Interviewer: An aspartate sits beside a patch of leucines and methionines on a helical face of our target, cell division protein ZapA from Alphaproteobacteria.

The target sequence is: MPEINIDIGGRTFQVACQTGEEHFLQTAARLLDNEASVLAEQIGRMPETRMLLMAGLMLADKTAGLEEDLRAAEDRLDKLNGELERLKSAPPEKVEVPVVPSSVTDTLAELAARSEALAETLEAKRA

The starting minibinder, 65 residues long, is: SEREEEFRRIYLELLRRLREEAGDDDELFVSWLAWLAENSPRGSILWRLARRYIEEYERREARRR

In silico complex, binder last:
């Protein structure tokens, strides 16, 4: 049964942990130490037991909030993925092209044809 | 939910131990709860537990007069 040392609020604690879980415990200790720093800055130095209890309460509350946020984000992703799959499976939407009056289309086509004819005439005269 | 109940159990155990740390000094304990509530998201489980206790304490103090 391994025991490791962790530092929280400038104090060292020896705790037992399961083999292979040392890094998780050290990460948890760092998170508690972050909360302990906020406490020390706002309230000042306090007894070890009170510091750990208040830091622990703050961390637990933040963790619960983050888990709720994660669940909400995952739910939103599931909804968006479902909508995306629905759209990908649907037949292509027919795009209604704005109707350009035939007179405008015909005029533009005639202008293009005249422009090409003029360009060819000019090329021929260069010769 | 099972997850929410697990967190609530943790909060109550930590608060119980914090209560023991204050000993007979109810005003001191309330001051710690006030700080926790001020520094917790409004409406969080911790915020609600702290506010409930503070309001109960204030009612008891009003009756003691």
């Amino acid at each position: 049964m391994p025991e490791i040392n962790i530092d929280i609020g400038g104090r060292t604690f020896q705790v037992a942990c399961q083999t292979g879980e040392e890094h998780f415990l050290q990460t948890a200790a760092r998170l508690l130490d972050n909360e302990a720093s906020v406490l020390a800055e706002q309230i000042g130095r306090m007894p070890e037991t009170r510091m750990l209890l208040m830091a622990g309460l703050m961390l637990a509350d933040k963790t619960a909030g983050l888990e709720e946020d994660l669940r909400a984000a995952e739910d939103r992703l599931d909804k968006l993925n479902g909508e995306l799959e629905r759209l990908k499976s649907a037949p292509p939407e027919k795009v209604e092209v704005p109707v350009v009056p035939s007179s405008v289309t015909d005029t533009l086509a005639e202008l293009a044809a005249r422009s090409e004819a003029l360009a060819e005439t000019l090329e021929a005269k260069r010769a | 939910s099972e997850r929410e109940e697990e967190f609530r159990r943790i909060y109550l155990e930590l608060l119980r131990r914090l209560r023991e740390e204050a000993g007979d000094d109810d005003e001191l304990f309330v001051s710690w709860l006030a700080w926790l509530a001020e520094n917790s998201p409004r409406g969080s489980i911790l915020w609600r537990l702290a506010r409930r206790y503070i309001e109960e304490y204030e009612r008891r103090e009003a009756r003691r007069r």

How do they meet?

Designer: Every structure and binding effect here is inferred by computation, not measured. The binder's first helix runs along the target from T49 to E67, its second covers target M54 and M58, and its third reaches target L57 and that aspartate, D61. Each binder mutant is compared with the incumbent, the best design so far.

Interviewer: Does L to F at position 15 make it bind more or less avidly?

Designer: Far less avidly, the prediction says. In the first helix, L15 rests against target L57, whereas the mutant has no reliable placement. The ring may be too bulky there.

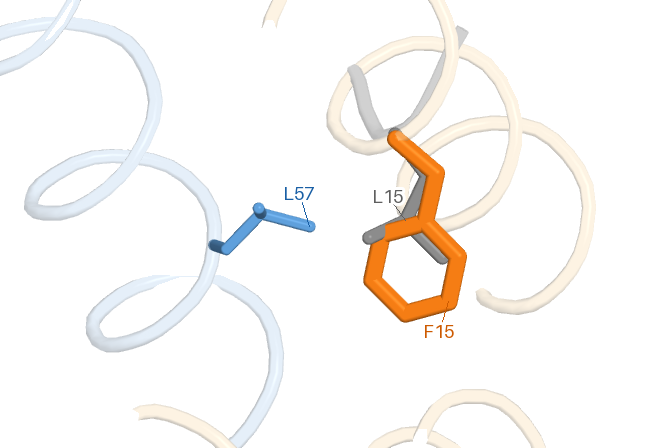
L to F at position 15, overlaid on the earlier pose near target L57, with the old side chain gray, the new orange and target residues blue. Throughout, dashed lines are the polar contacts of just the one model drawn; some don't hold up in repeat predictions, and the text doesn't count them.

Interviewer: Does S to G at position 40 improve complementarity?

Designer: No, predicted binding worsens sharply. This loop serine only grazes target M58 and D61, so contacts hardly explain why the pose becomes uncertain. Glycine may loosen the loop.

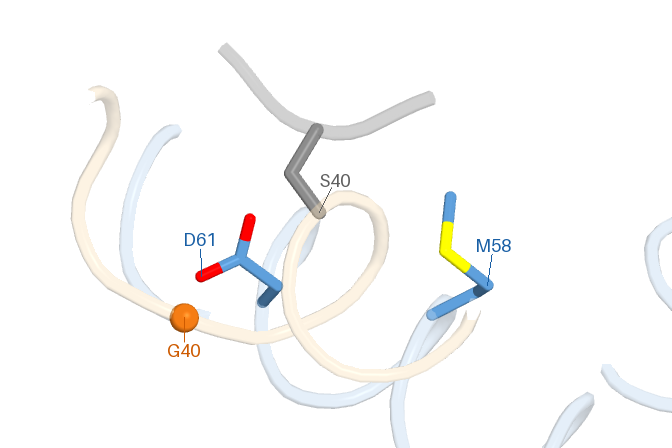
S to G at position 40, overlaid near target M58 and D61.

Interviewer: Would dropping the mutant with R to I at position 3, L to H at position 15 and L to G at position 46 mean missing a better binder?

Designer: No, expected binding falls steeply, with no dependable pose. In the incumbent, R3 forms a salt bridge with target E67, both leucines touch target L57, and the L46 backbone hydrogen-bonds to target D61. No single mutation can be blamed.

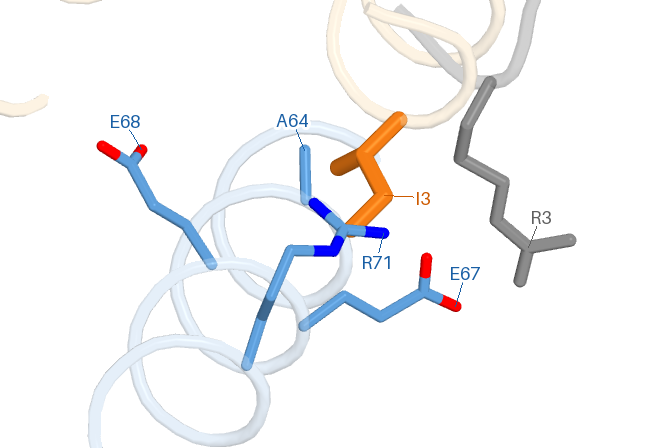
R to I at position 3, overlaid near target A64, E67, E68 and R71.

Interviewer: Does R to D at position 17 favour binding or disfavour it?

Designer: It strongly disfavours modelled binding, leaving the placement unresolved. R17 in the first helix lies against target L53, and a short, charged aspartate probably cannot cover that greasy surface as arginine's long stem can.

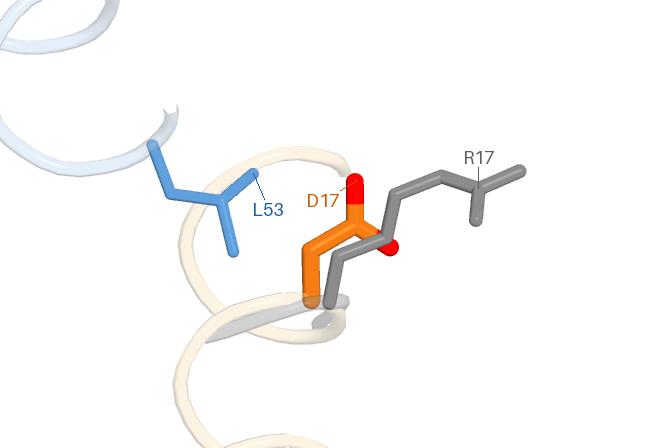
R to D at position 17, overlaid near target L53.

Interviewer: With E to R at position 21, is binding more or less avid?

Designer: Much less, as predicted, and no clear pose emerges. The first helix's E21 lies against target T49 and R50, so arginine might bring two positive charges together.

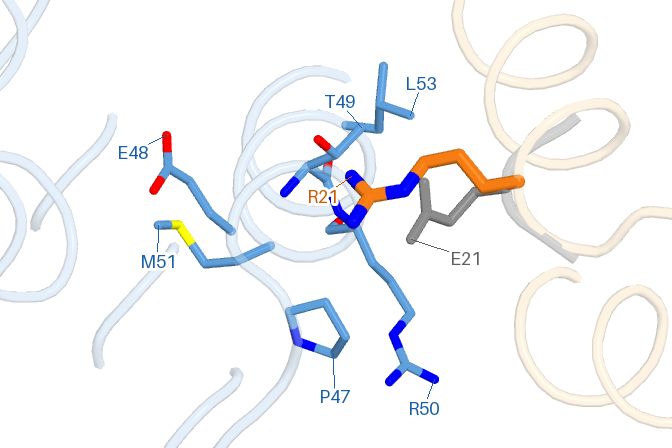
E to R at position 21, overlaid near target T49, R50 and L53.

Interviewer: Does L to V at position 46 improve the fit?

Designer: No, computed binding worsens. Valine keeps this third-helix position's packing against target L57 and D61 and its backbone hydrogen bond to D61, so the contacts leave the decline unexplained.

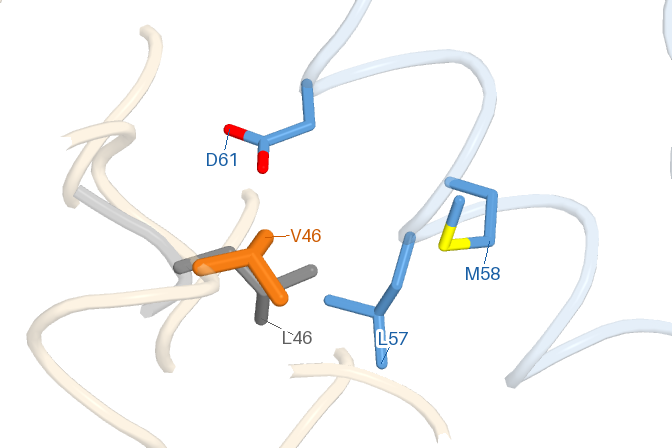
L to V at position 46, with target L57, M58 and D61.

Interviewer: Suppose I set aside the combination of E to V at position 21, L to Q at position 36 and P to K at position 41. Do I miss a better binder?

Designer: No, it is predicted to bind far worse, without a settled pose. L36 in the second helix nestles among target M54, L57 and M58, where polar glutamine seems ill suited. But E21, beside target T49 and R50, and the loop's P41, skimming target D61, change too.

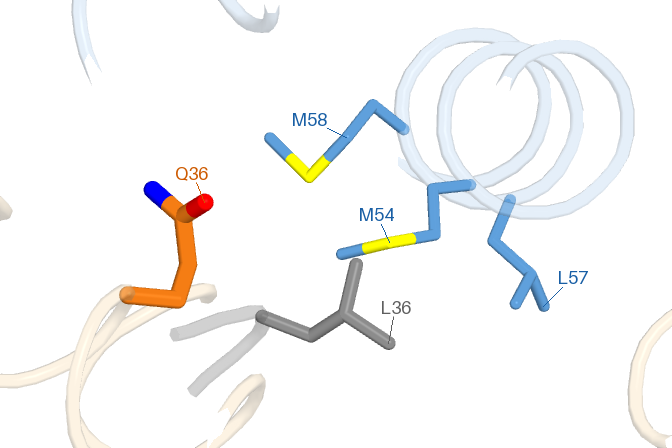
L to Q at position 36, overlaid near target M54, L57 and M58.

Interviewer: Do L to R at position 18, L to Y at position 36 and P to K at position 41 together favour binding?

Designer: They heavily disfavour it in the prediction, which cannot place the binder reliably. L18 in the first helix covers target L53 and M54. Burying a charge there, crowding position 36 or losing the loop's proline could each contribute.

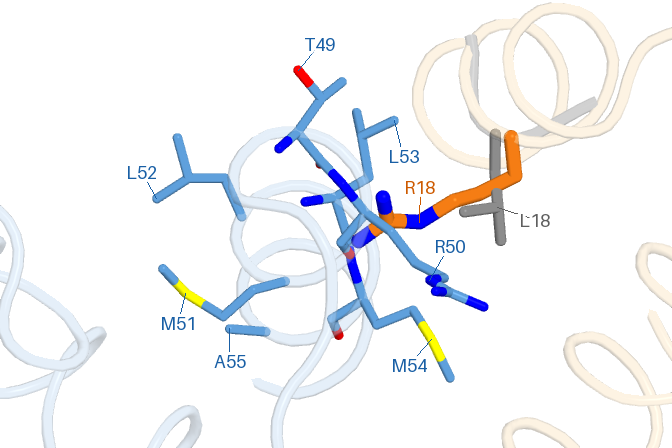
L to R at position 18, overlaid near target R50, L53 and M54.

Interviewer: Does the mutant with N to M at position 39 bind more or less avidly?

Designer: More avidly, by prediction, and it becomes the incumbent. N39 in the second helix merely brushes target Q42 and M58. Methionine settles against target V38, L39 and M58, plausibly extending the hydrophobic interface, although binder L36 loses touch with target L57.

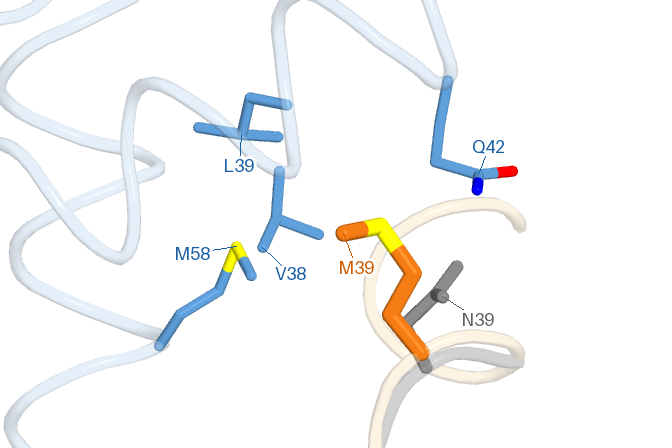
N to M at position 39, with target V38, L39, Q42 and M58.

Interviewer: Does W to D at position 32 improve complementarity?

Designer: Yes, modelled binding improves, and this mutation carries forward too. The second-helix tryptophan leans on target R50, while aspartate forms a salt bridge with it and touches target M54, suggesting charge pairing suits this spot. Binder W35 gains a hydrogen bond to target Q42 and binder L36 regains target L57, though binder Y11 and L46 lose hydrogen bonds to target D61.

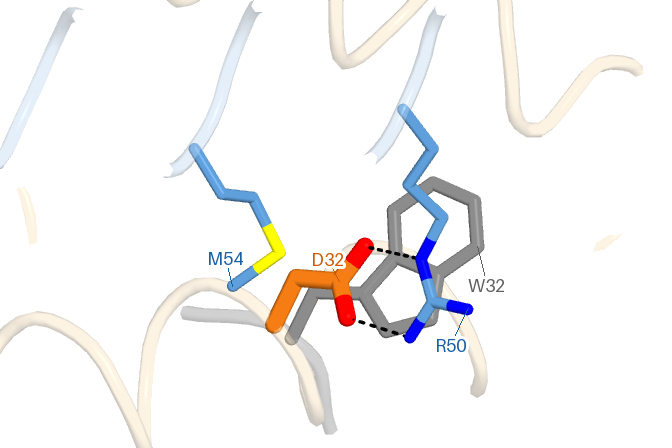
W to D at position 32, with target R50 and M54.

Interviewer: Would leaving out E to R at position 4 cost us a better binder?

Designer: No, expected binding declines. E4 in the first helix has no lasting target contact, and arginine adds a salt bridge to target E68. That gain does not explain the result.

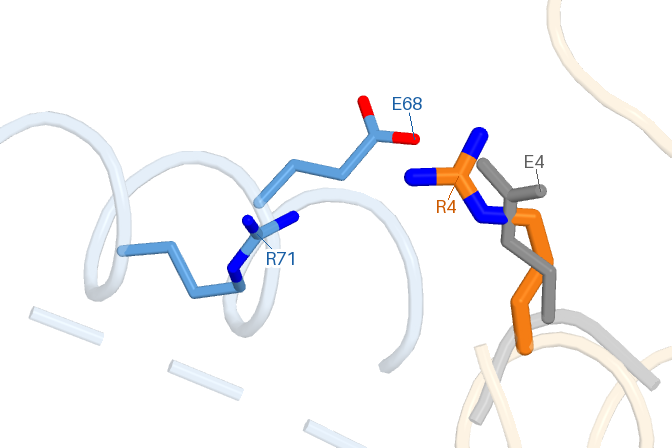
E to R at position 4 near target E68 and R71, with the old binder overlaid on the new pose.

Interviewer: Does E to P at position 55 favour binding or disfavour it?

Designer: It greatly disfavours predicted binding. Neither residue steadily contacts the target, and binder Y11 and L46 even recover hydrogen bonds to target D61. Contacts offer no explanation, but proline may disrupt the third helix.

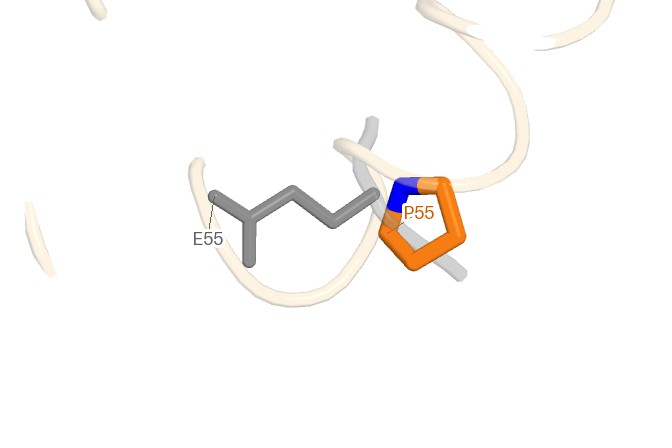
E to P at position 55, with the old binder overlaid and no target residue close enough to draw.

Interviewer: Is binding more or less avid with D to Y at position 32?

Designer: Far less avid, as modelled. The salt bridge to target R50 and the contact with target M54 vanish, tyrosine finds no stable partner, and the pose shifts. Again, aspartate seems to suit this position better than an aromatic ring.

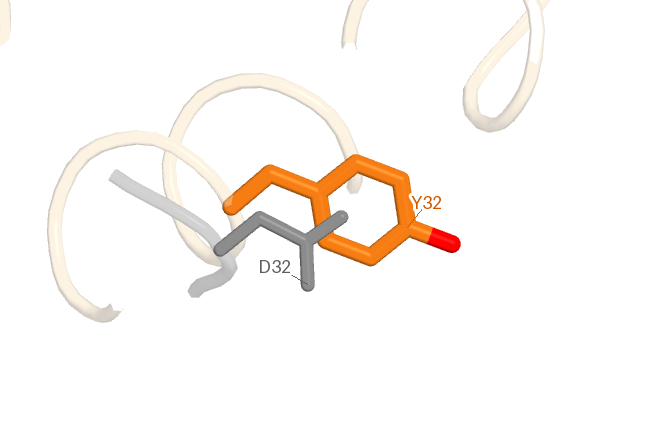
D to Y at position 32, with the old binder overlaid and no target residue close enough to draw.

Interviewer: Do E to R at position 4, Y to H at position 11 and M to N at position 39 together improve the fit?

Designer: Yes, computed binding improves, making this the incumbent. In the first helix, Y11 touches target A60 and D61 and hydrogen-bonds to the A60 backbone. Histidine bonds instead to the backbones of target L57 and D61, touching all three. R4 pairs with target E68, while N39 makes only glancing contact. Binder L46 gains target M58 and its backbone bond to target D61.

The arginine alone is unfavourable and the asparagine undoes an earlier gain, so histidine is a plausible contributor, but no mutant isolates it.

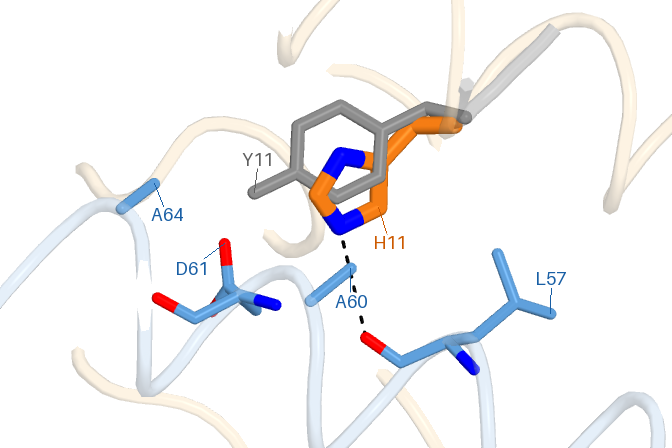
Y to H at position 11, with target L57, A60, D61 and A64.

Interviewer: If I drop L to F at position 46, am I missing a better binder?

Designer: No, predicted binding is far weaker. Phenylalanine keeps target L57 and D61 but loses M58, and binder H11 loses its packing and hydrogen bond with target L57. The larger ring may disturb this shared surface.

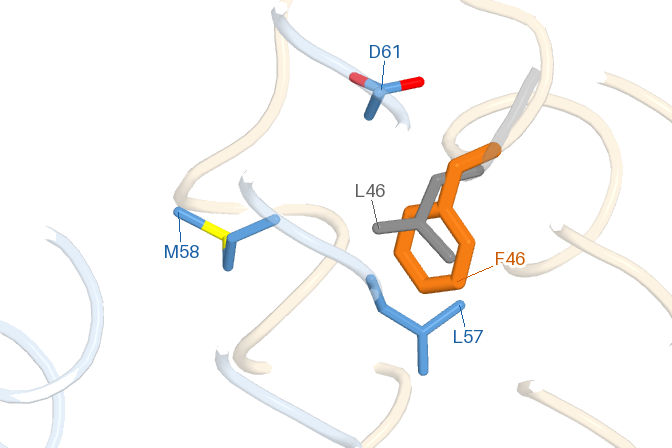
L to F at position 46, with target L57, M58 and D61.

Interviewer: Do R to M at position 3, L to M at position 14 and R to Q at position 17 favour binding or disfavour it?

Designer: Neither, it seems: predicted binding is about the same, and the incumbent stays. Along the first helix, M3 trades the salt bridge with target E67 for packing, M14 adds target L53 and G56 to L57, and Q17 retains target L53. Gains and losses might cancel.

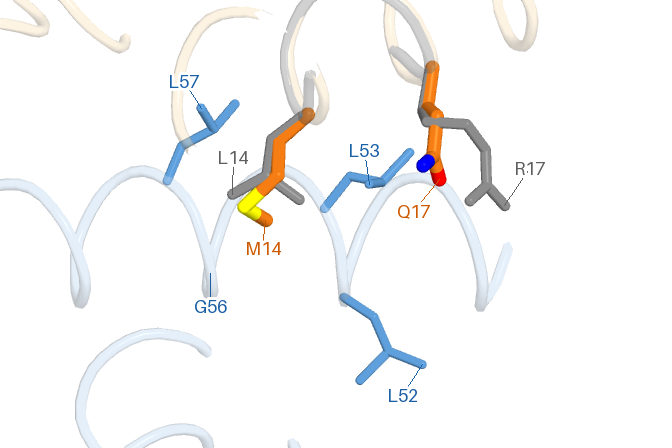
L to M at position 14 and R to Q at position 17, with target L52, L53, G56 and L57.

Interviewer: Which design is best overall?

Designer: The one carrying R4, H11 and D32, with position 39 back to asparagine. It is predicted to bind far better than the start, with a confidently modelled interface.

Its sequence is: SERREEFRRIHLELLRRLREEAGDDDELFVSDLAWLAENSPRGSILWRLARRYIEEYERREARRR

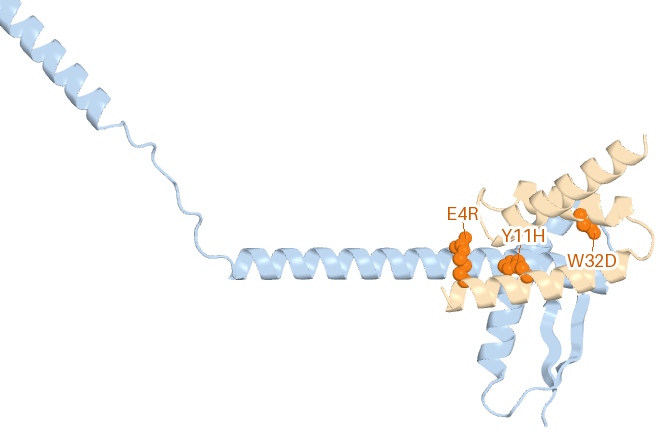
The final complex, with the target pale blue, the binder pale orange and side chains differing from the start as orange spheres.

Interviewer: So what does this target want from a binder?

Designer: The predictions favour a hydrophobic centre, with binder leucines 14, 15, 18, 36 and 46 covering target L53, M54, L57 and M58. Aromatic rings flank it: binder W35 against the target's V38 to I43 stretch and both methionines, and binder F7 against target T63, A64 and E67.

Around that centre they favour aspartate at position 32 facing target R50, and hydrogen bonds from binder H11, S44 and the L46 backbone to target D61. Binder R3 and R4 pair with target E67 and E68, though R4 and H11 are supported only in combination.

They argue against rings at binder positions 15, 32 and 46, valine at 46, charge reversal at 17 or 21, glycine at 40 and proline at 55.